The target is a VIT domain-containing protein from Glomeromycetes.

Target sequence: MSTYGLCFSTEIGINPIPLRNVIIGAKIVDMIAEVTIRQTYKNVERDTIEAFYKFPIYEAAAICEFEVEIDGRKIKGIVKESKEAAKEYTEEVQKGHGAYLLESESEDVFQCSVGNITSGQTVVIKITYVTELKHDSESEKI

Starting binder sequence: QNSRSSSEKLLDMLREFRRILRDLILNEDLENLIIEIEGTYNDDDGEKERRITIRYPDGSERIIIIQ

A model of the two together, with the target as the first chain:
């Protein structure tokens, strides 16, 4: 089981931060799509939480921009492509996705620390990626 | 797992977006076309509405509402 989006850790596990809004935009030119996804989250915990962000990277996608806005303050990240597969060294490698058999393929995950989010704060995540739109429709790995 | 988590909501939106994009590729000639696609998920009022807006280069729009 994988948790994506803006998250924080507790002693019991990883909890997602409530998602309030998602806007996805794409510009398509010559079978190349530039996709921008803006996600709005709100910390509804009574305590400050330390947040991090996870986003699935599909085989044909390259992430080129990552930006975090916390109550109007923008932090633009420099993104280096991460090809590190999401490996589970646990024996329970059956994450419903067959990820364990493909450790060498398609399970790339972008992850970035966001920092402390105080109670009631709104966080806007903006991630931009580029992908090629060609080829057979059965390849649903995007 | 009572209500859908934010993770599930995000993945659902991404999946629907990719499905719509794939359908556009199969049914439209995109080689000489610039299309802006906008999808929205709003959970602020307890109402869940997914809206996909497709803008064509000539300025026309198509809005698809998924409930």
């Amino acid at each position: 089981m994988s948790t994506y989006g803006l998250c924080f850790s507790t002693e019991i596990g990883i909890n997602p931060i409530p998602l309030r809004n998602v806007i996805i935009g794409a510009k398509i030119v010559d079978m190349i799509a530039e996709v921008t996804i803006r996600q709005t989250y709100k910390n509804v915990e009574r305590d400050t939480i330390e947040a991090f962000y996870k986003f699935p990277i599909y085989e044909a996608a390259a992430i080129c921009e990552f930006e975090v806005e916390i109550d109007g303050r923008k932090i633009k990240g420099i993104v280096k492509e991460s090809k590190e597969a999401a490996k589970e060294y646990t024996e329970e490698v059956q994450k419903g996705h067959g990820a364990y058999l493909l450790e060498s393929e398609s399970e790339d995950v972008f992850q970035c620390s966001v920092g402390n989010i105080t109670s009631g704060q709104t966080v806007v995540i903006k991630i931009t990626y580029v992908t090629e739109l060609k080829h057979d429709s059965e390849s649903e790995k995007i | 797992q009572n209500s859908r988590s934010s993770s599930e909501k995000l993945l659902d939106m991404l999946r629907e977006f990719r499905r719509i994009l794939r359908d556009l590729i199969l049914n439209e000639d995109l080689e000489n076309l610039i299309i802006e696609i906008e999808g929205t998920y709003n959970d602020d009022d307890g109402e869940k509405e997914r809206r996909i807006t497709i803008r064509y280069p000539d300025g026309s729009e198509r809005i698809i509402i998924i409930q």

Every structure and binding verdict here comes from computed predictions of the interface, not from measurement.

## Design 1

Problem: In what direction, if any, would Met13Ile/Asp45Asn move predicted binding from that of the starting binder?

Solution: It stays about level, so the starting binder remains the parent sequence, the best so far. Ile13, in the binder's first helix, rests on target Val22 as methionine does, apparently an adequate hydrophobic substitute. Loop position 45 makes no lasting contact either way.

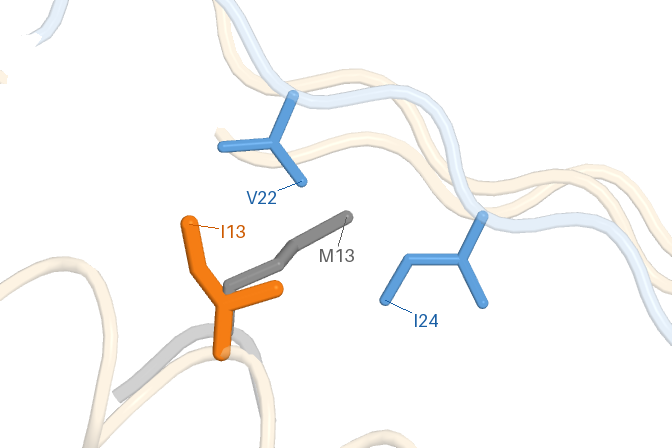
Met13Ile beside target Val22 and Ile24, with the old side chain gray, the new one orange and target residues blue. Here and below, any dashes link polar atoms that lie close in one sampled model; the discussion ignores those that don't recur across predictions.

## Design 2

Problem: Does Leu10Thr/Leu33Tyr lose or gain predicted affinity relative to the parent sequence?

Solution: It loses affinity and is set aside. In the helix, Thr10 replaces leucine's packing against target Gln39 with a hydrogen bond. Tyr33, in the binder's first strand, gains a backbone bond to target Ile28. Binder Phe17 and Arg18, however, lose target Val35 and Tyr58, respectively. The new bonds may not repay the lost packing.

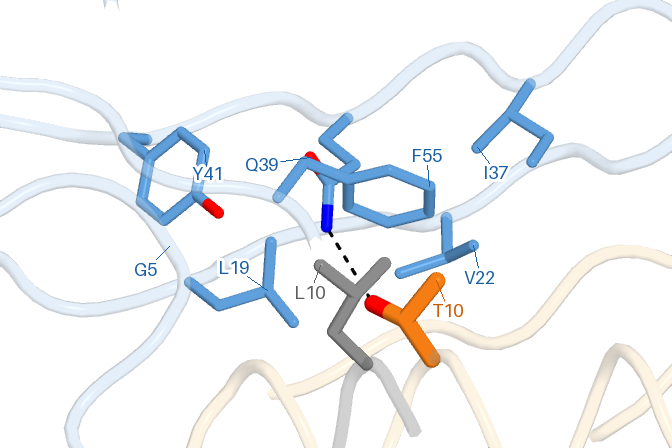
Leu10Thr with target residues including Leu19, Gln39 and Phe55.

## Design 3

Problem: If Ile34Glu were made, would predicted binding suffer?

Solution: No, it would improve greatly, and this design becomes the parent sequence. Ile34, in the strand, only grazes target Ile28, whereas Glu34 lies against target Lys27. A negative side chain beside a positive lysine plausibly explains the gain. Further along, binder Glu38 gains a hydrogen bond to target Asn21, and binder Tyr41 meets target Arg20.

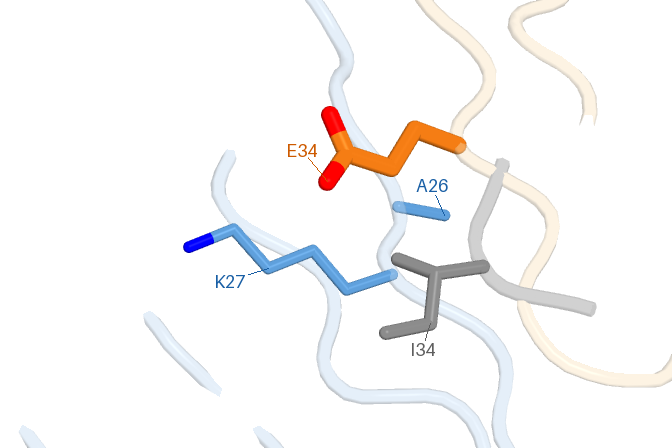
Ile34Glu beside target Ala26 and Lys27, with the old binder overlaid on the new pose.

## Design 4

Problem: How does Asn32Phe/Ile35Asn stack up against the parent sequence on predicted binding?

Solution: Far behind it. Both strand positions lose backbone hydrogen bonds, 32 to target Ile28 and 35 to target Ala26. The binder shifts, and its Glu34 leaves target Lys27. The strand pairs with the target like an added row of a β-sheet, so loosening it probably outweighs the helix's new contacts with target Pro56.

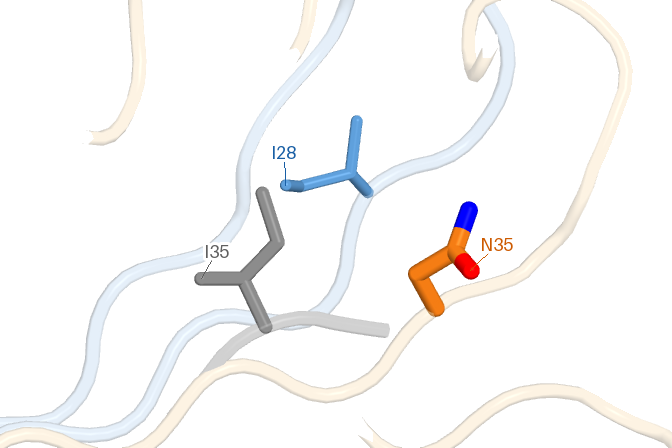
Ile35Asn beside target Ile28, with the old binder overlaid on the new pose.

## Design 5

Problem: Which way, if any, would Arg18Ile/Tyr41Ser move predicted binding?

Solution: Sharply downward. Helix residue Arg18 reaches target Lys141 and Ile142, while Ile18 finds no steady partner. In the strand, Tyr41 covers target Leu19 and Arg20 and bonds to the Arg20 backbone, but little Ser41 only brushes them. Binder Glu38 and Gly39 also lose their bonds to target Asn21. Either shortened side chain could be responsible.

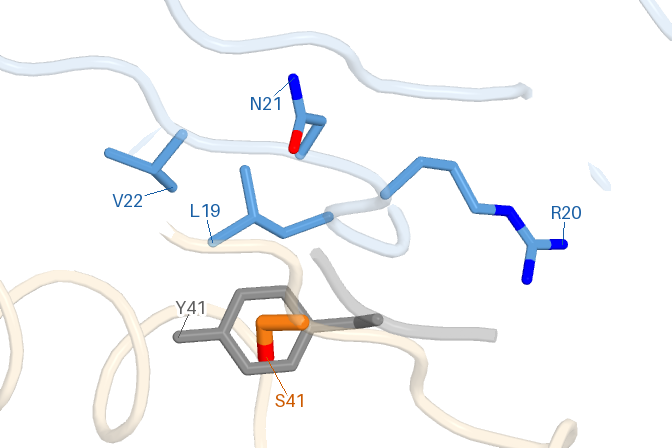
Tyr41Ser beside target Leu19, Arg20, Asn21 and Val22.

## Design 6

Problem: Is Phe17Tyr/Tyr41Phe expected to lose or gain affinity relative to the parent sequence?

Solution: It gains affinity and becomes the parent sequence. Both positions stay aromatic and keep their partners: target Ile24, Ala26, Val35 and Ile142 for helix position 17, and target Leu19 and Arg20 for 41. Binder Leu21 adds contact with target Leu133. The contacts do not reveal which hydroxyl change matters.

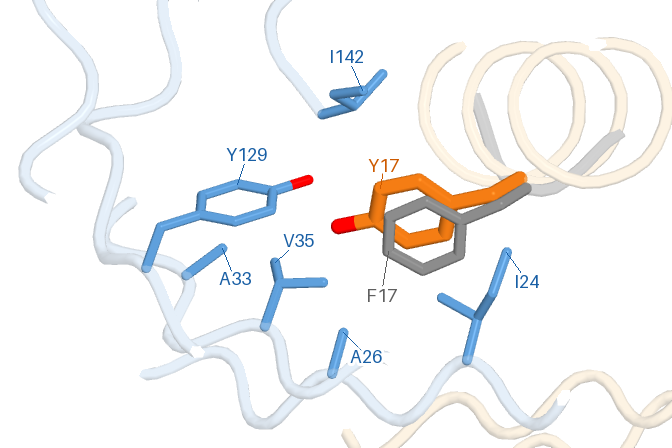
Phe17Tyr with target residues including Ile24, Ala26, Val35 and Ile142.

## Design 7

Problem: If Lys9Pro/Ile37Val were made, would modelled binding suffer?

Solution: Yes, it would. Val37 keeps the strand's backbone bond to target Ile24, and Pro9 sits against target Leu19, which lysine hardly reaches. But binder Ser6 loses its hydrogen bonds to the backbone of target Ile17 and Leu19. Proline lacks the amide hydrogen a helix relies on and may distort this end.

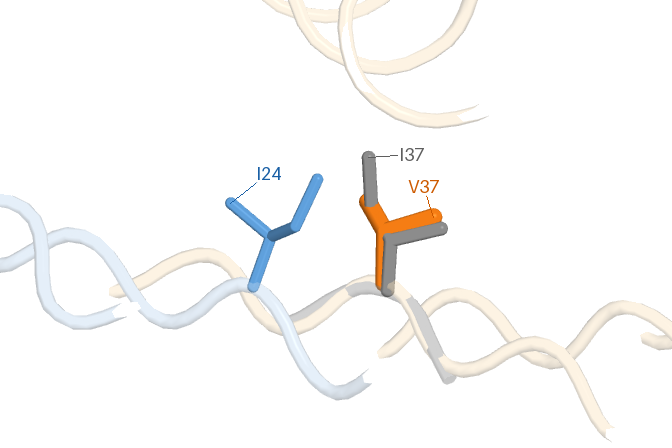
Ile37Val beside target Ile24.

## Design 8

Problem: How does Leu14Tyr/Phe41Leu compare with the parent sequence on computed binding?

Solution: It falls far behind. In the helix, Tyr14 keeps leucine's contact with target Phe55, adds target Ile37 and hydrogen-bonds to target Tyr129. Leu41 retains target Leu19 and Arg20. Yet binder Leu10 loses target Tyr4, and binder Glu38 its bond to target Asn21. Crowding at 14 or the missing ring at 41 could be the cause.

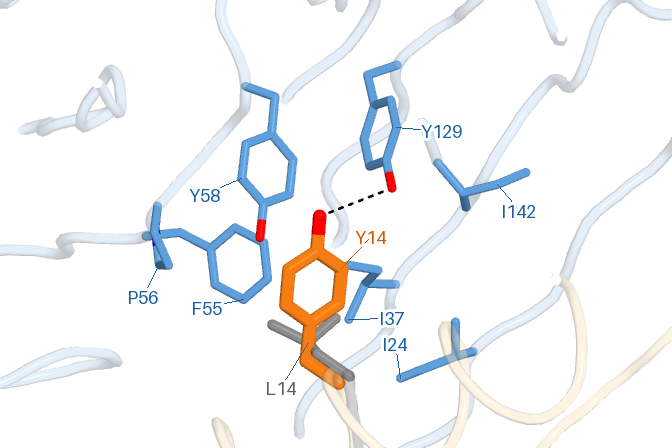
Leu14Tyr with target residues including Ile37, Phe55 and Tyr129.

## Design 9

Problem: In what direction, if any, would Ser7Thr/Ile25Val shift predicted binding?

Solution: Downward. Like serine, Thr7 nestles against target Thr3 and Tyr4 and bonds to the Tyr4 backbone. At the helix's other end, Val25 meets target Met31, where isoleucine only skims target His135. These contacts do not explain the decline.

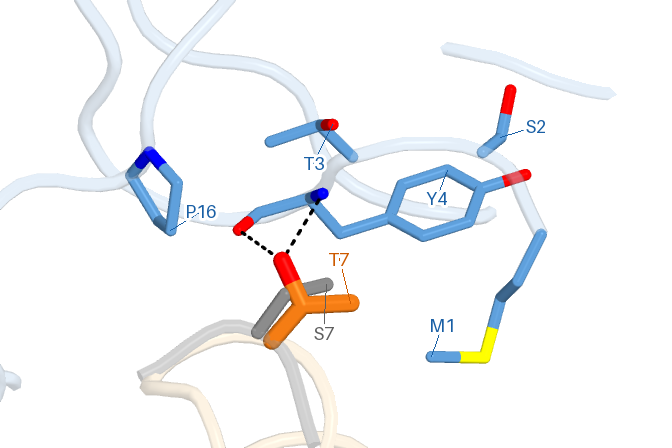
Ser7Thr with target residues including Thr3 and Tyr4.

## Design 10

Problem: Does Met13Phe/Leu30Trp gain or lose modelled affinity against the parent sequence?

Solution: It loses affinity. Phe13 adds target Ile24 to its Val22 contact, and Trp30, in the loop before the strand, adds target Asp30 to Met31. However, binder Ser6 and Asn32 lose their bonds to the backbone of target Ile17 and Ile28, respectively. The larger rings may unsettle the fit.

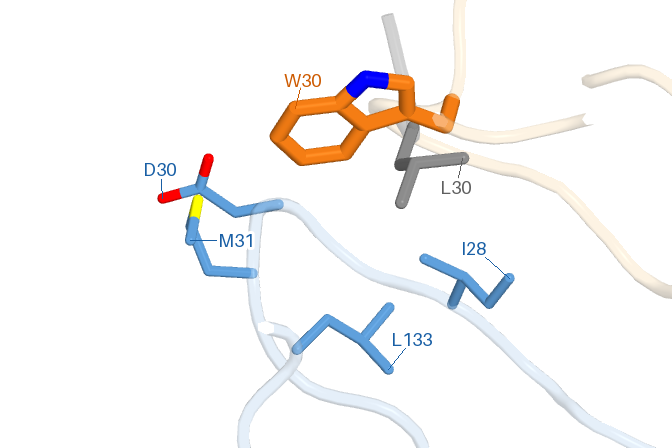
Leu30Trp beside target Ile28, Asp30, Met31 and Leu133.

## Design 11

Problem: Would Met13Thr make predicted binding suffer?

Solution: Yes, severely. Thr13 touches target Val22 and also Ile24, but binder Leu10 loses target Tyr4, and binder Asn32 its backbone bond to target Ile28. Since similarly branched isoleucine is tolerated in Design 1, threonine's smaller size and polar hydroxyl are the likelier problems on this hydrophobic patch.

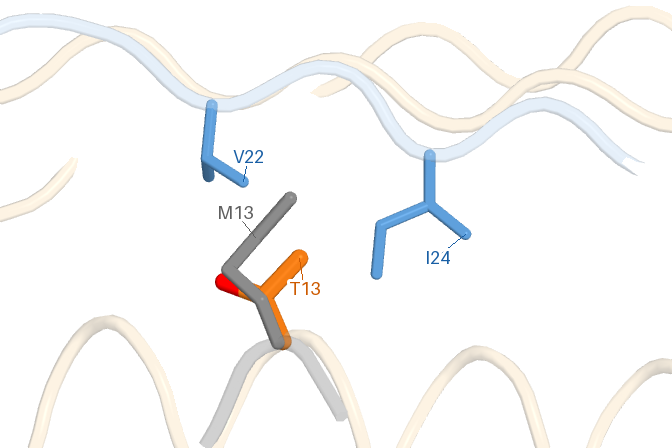
Met13Thr beside target Val22 and Ile24.

## Design 12

Problem: Where does Leu30Phe/Phe41Leu stand against the parent sequence on predicted binding?

Solution: Far behind it. Phe30 gives up leucine's contact with target Met31, while Leu41 keeps the ring's partners, target Leu19 and Arg20. Binder Leu10, Tyr17 and Leu21 lose target Tyr4, Ala26 and Leu133, respectively. Sharing Phe41Leu with Design 8 casts suspicion on that mutation without isolating it.

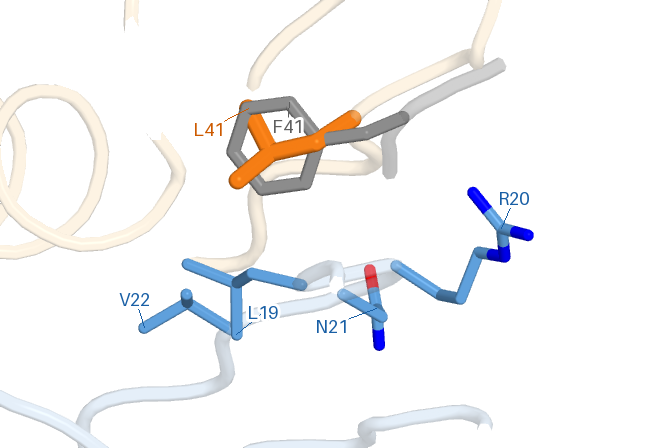
Phe41Leu beside target Leu19, Arg20, Asn21 and Val22.

## Design 13

Problem: Which way, if any, would Glu31Ser/Glu34Asn move computed binding?

Solution: Steeply downward. Ser31 removes a negative loop charge near target Asp30, which should help, but makes little contact itself. Asn34, shorter than glutamate and neutral, scarcely reaches target Lys27. Together with Design 3, this suggests that losing Glu34 is costly.

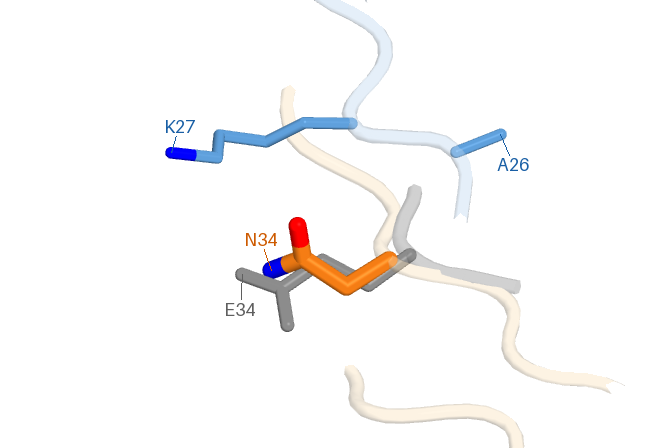
Glu34Asn beside target Ala26 and Lys27.

## Design 14

Problem: Does Glu31Asn/Leu33Ile lose or gain predicted affinity relative to the parent sequence?

Solution: It gains affinity and becomes the parent sequence. Asn31 replaces the like-charge approach to target Asp30 with a hydrogen bond to that residue's backbone. Ile33 keeps the backbone bond to target Ile28, which binder Leu30 now also touches. Relieved repulsion and isoleucine's preference for strands may both contribute.

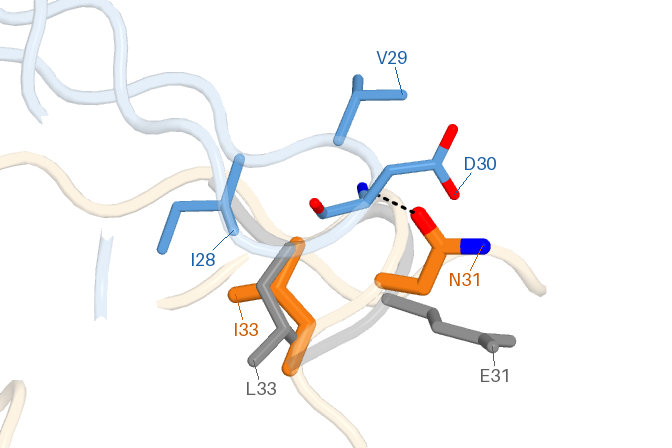
Leu33Ile and Glu31Asn beside target Ile28, Val29 and Asp30.

## Design 15

Problem: If Leu10Phe/Asn31His were made, would predicted binding suffer?

Solution: Yes, greatly. Phe10 keeps target Gln39 and trades target Tyr4 for Gly5, Ile37 and Phe55. His31 loses the hydrogen bond to target Asp30, and binder Leu30 slips off target Ile28. The wider helix contact may crowd the site or simply fail to offset the loop's losses.

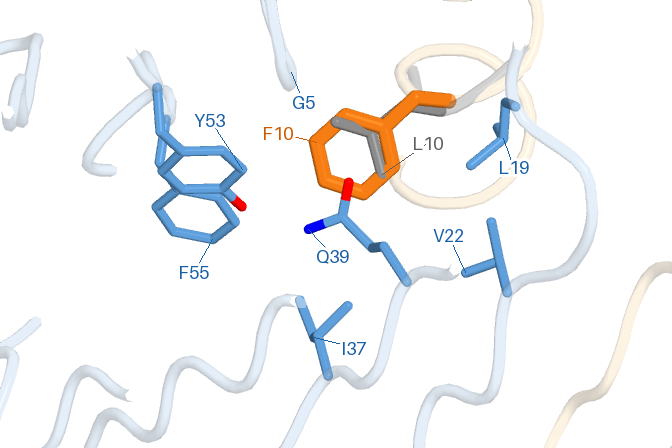
Leu10Phe with target residues including Gly5, Ile37, Gln39 and Phe55.

## Design 16

Problem: How does Asn32Val/Glu38Leu stack up against the parent sequence on modelled binding?

Solution: Far behind it. Val32 loses the backbone bond to target Ile28. Leu38 still lies on target Ile23, but its hydrocarbon side chain cannot replace glutamate's bond to target Asn21. Binder Asn31 and Gly39 lose hydrogen bonds too, suggesting that the strand loosens at both ends.

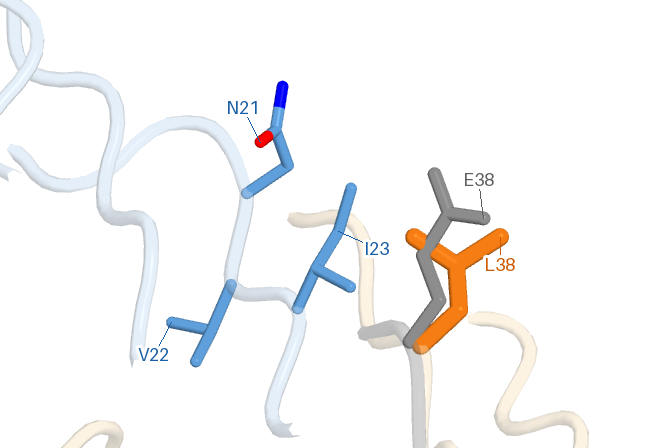
Glu38Leu beside target Asn21, Val22 and Ile23.

## Design 17

Problem: In what direction, if any, would Arg18Met/Phe41Met move predicted binding?

Solution: Sharply downward. Met18 leaves target Tyr58 for target Ile24, Val35 and Ile142, while binder Leu10 and Tyr17 lose target Tyr4 and Ala26, respectively. Met41 keeps target Leu19 and Arg20 but loses Asn21. The helix may sit less well, and flexible methionine may be a poor substitute for a flat ring.

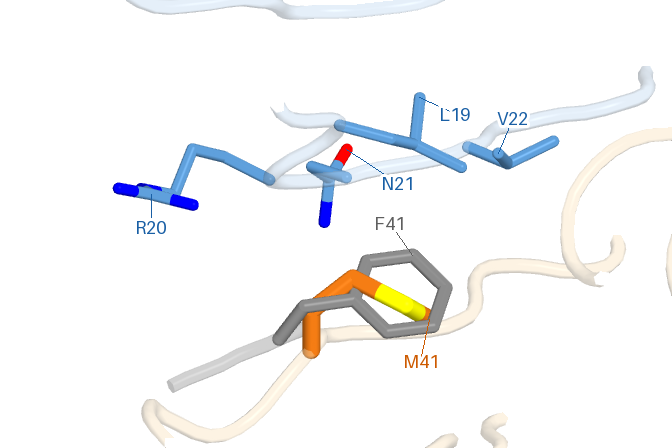
Phe41Met beside target Leu19, Arg20, Asn21 and Val22.

## Design 18

Problem: Is Tyr17Lys/Phe41Met expected to gain or lose affinity relative to the parent sequence?

Solution: It loses a great deal. Lys17 retains target Ile24 but gives up Ala26 and Val35, and its charge probably suits this nonpolar patch poorly. Met41 again loses target Asn21. With both rings removed together, their separate costs are unknown.

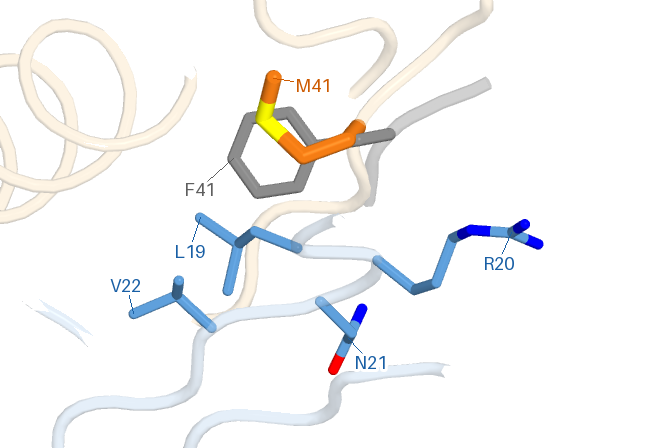
Phe41Met with target Leu19, Arg20, Asn21 and Val22 nearby.

## Design 19

Problem: If Arg18Ser/Asn32Glu were made, would computed binding suffer?

Solution: Yes, badly. Short Ser18 loses arginine's contact with target Tyr58. Glu32 loses the backbone bond to target Ile28, as phenylalanine and valine do at this position. Asparagine may favor the backbone shape needed where the loop enters the strand.

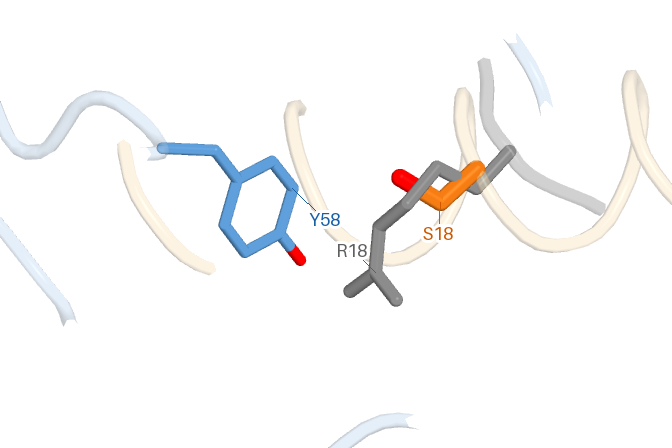
Arg18Ser beside target Tyr58.

## The resulting binder

Design 14 is the best overall. It carries Phe17Tyr/Glu31Asn/Leu33Ile/Ile34Glu/Tyr41Phe and is predicted to bind far better than the starting binder, with a confidently modelled interface.

Final binder sequence: QNSRSSSEKLLDMLREYRRILRDLILNEDLNNIEIEIEGTFNDDDGEKERRITIRYPDGSERIIIIQ

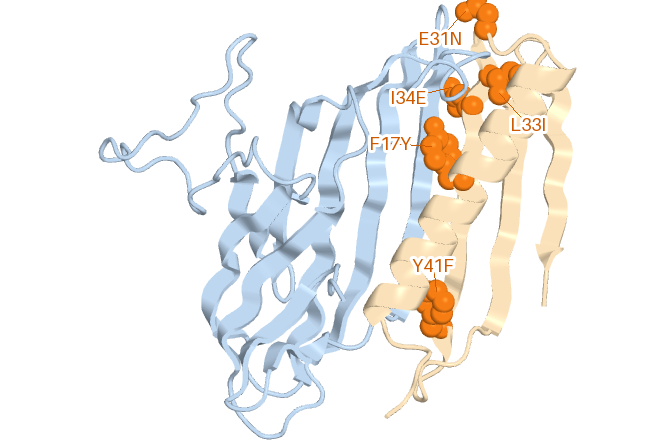
The final complex, with the target pale blue, the binder pale orange and side chains that differ from the start as orange spheres.

## What this target wants

The predictions favor a strand, binder positions 32 to 41, paired backbone to backbone with target Arg20 through Ile28. The clearest single preference is glutamate at 34, beside target Lys27. Changed only in pairs, and so less certain, are asparagine at 31 near target Asp30, asparagine at 32 opposite target Ile28, glutamate at 38 for target Asn21, and an aromatic ring at 41 over target Leu19 and Arg20.

Alongside, the predictions favor a helix held by binder Ser6 and Ser7 bonding to the target backbone. Its packing face has leucines at 10 and 14, methionine or isoleucine at 13 on target Val22, an aromatic ring at 17 on target Ile24, Ala26 and Val35, and arginine at 18 reaching target Tyr58.

They disfavor threonine at 13 and, more tentatively, proline at 9, lysine at 17, negative charge at 31, and bulkier rings at 10, 13, 14 or 30. Extra contacts rarely appear to compensate for disturbing the existing hydrogen bonds and packing.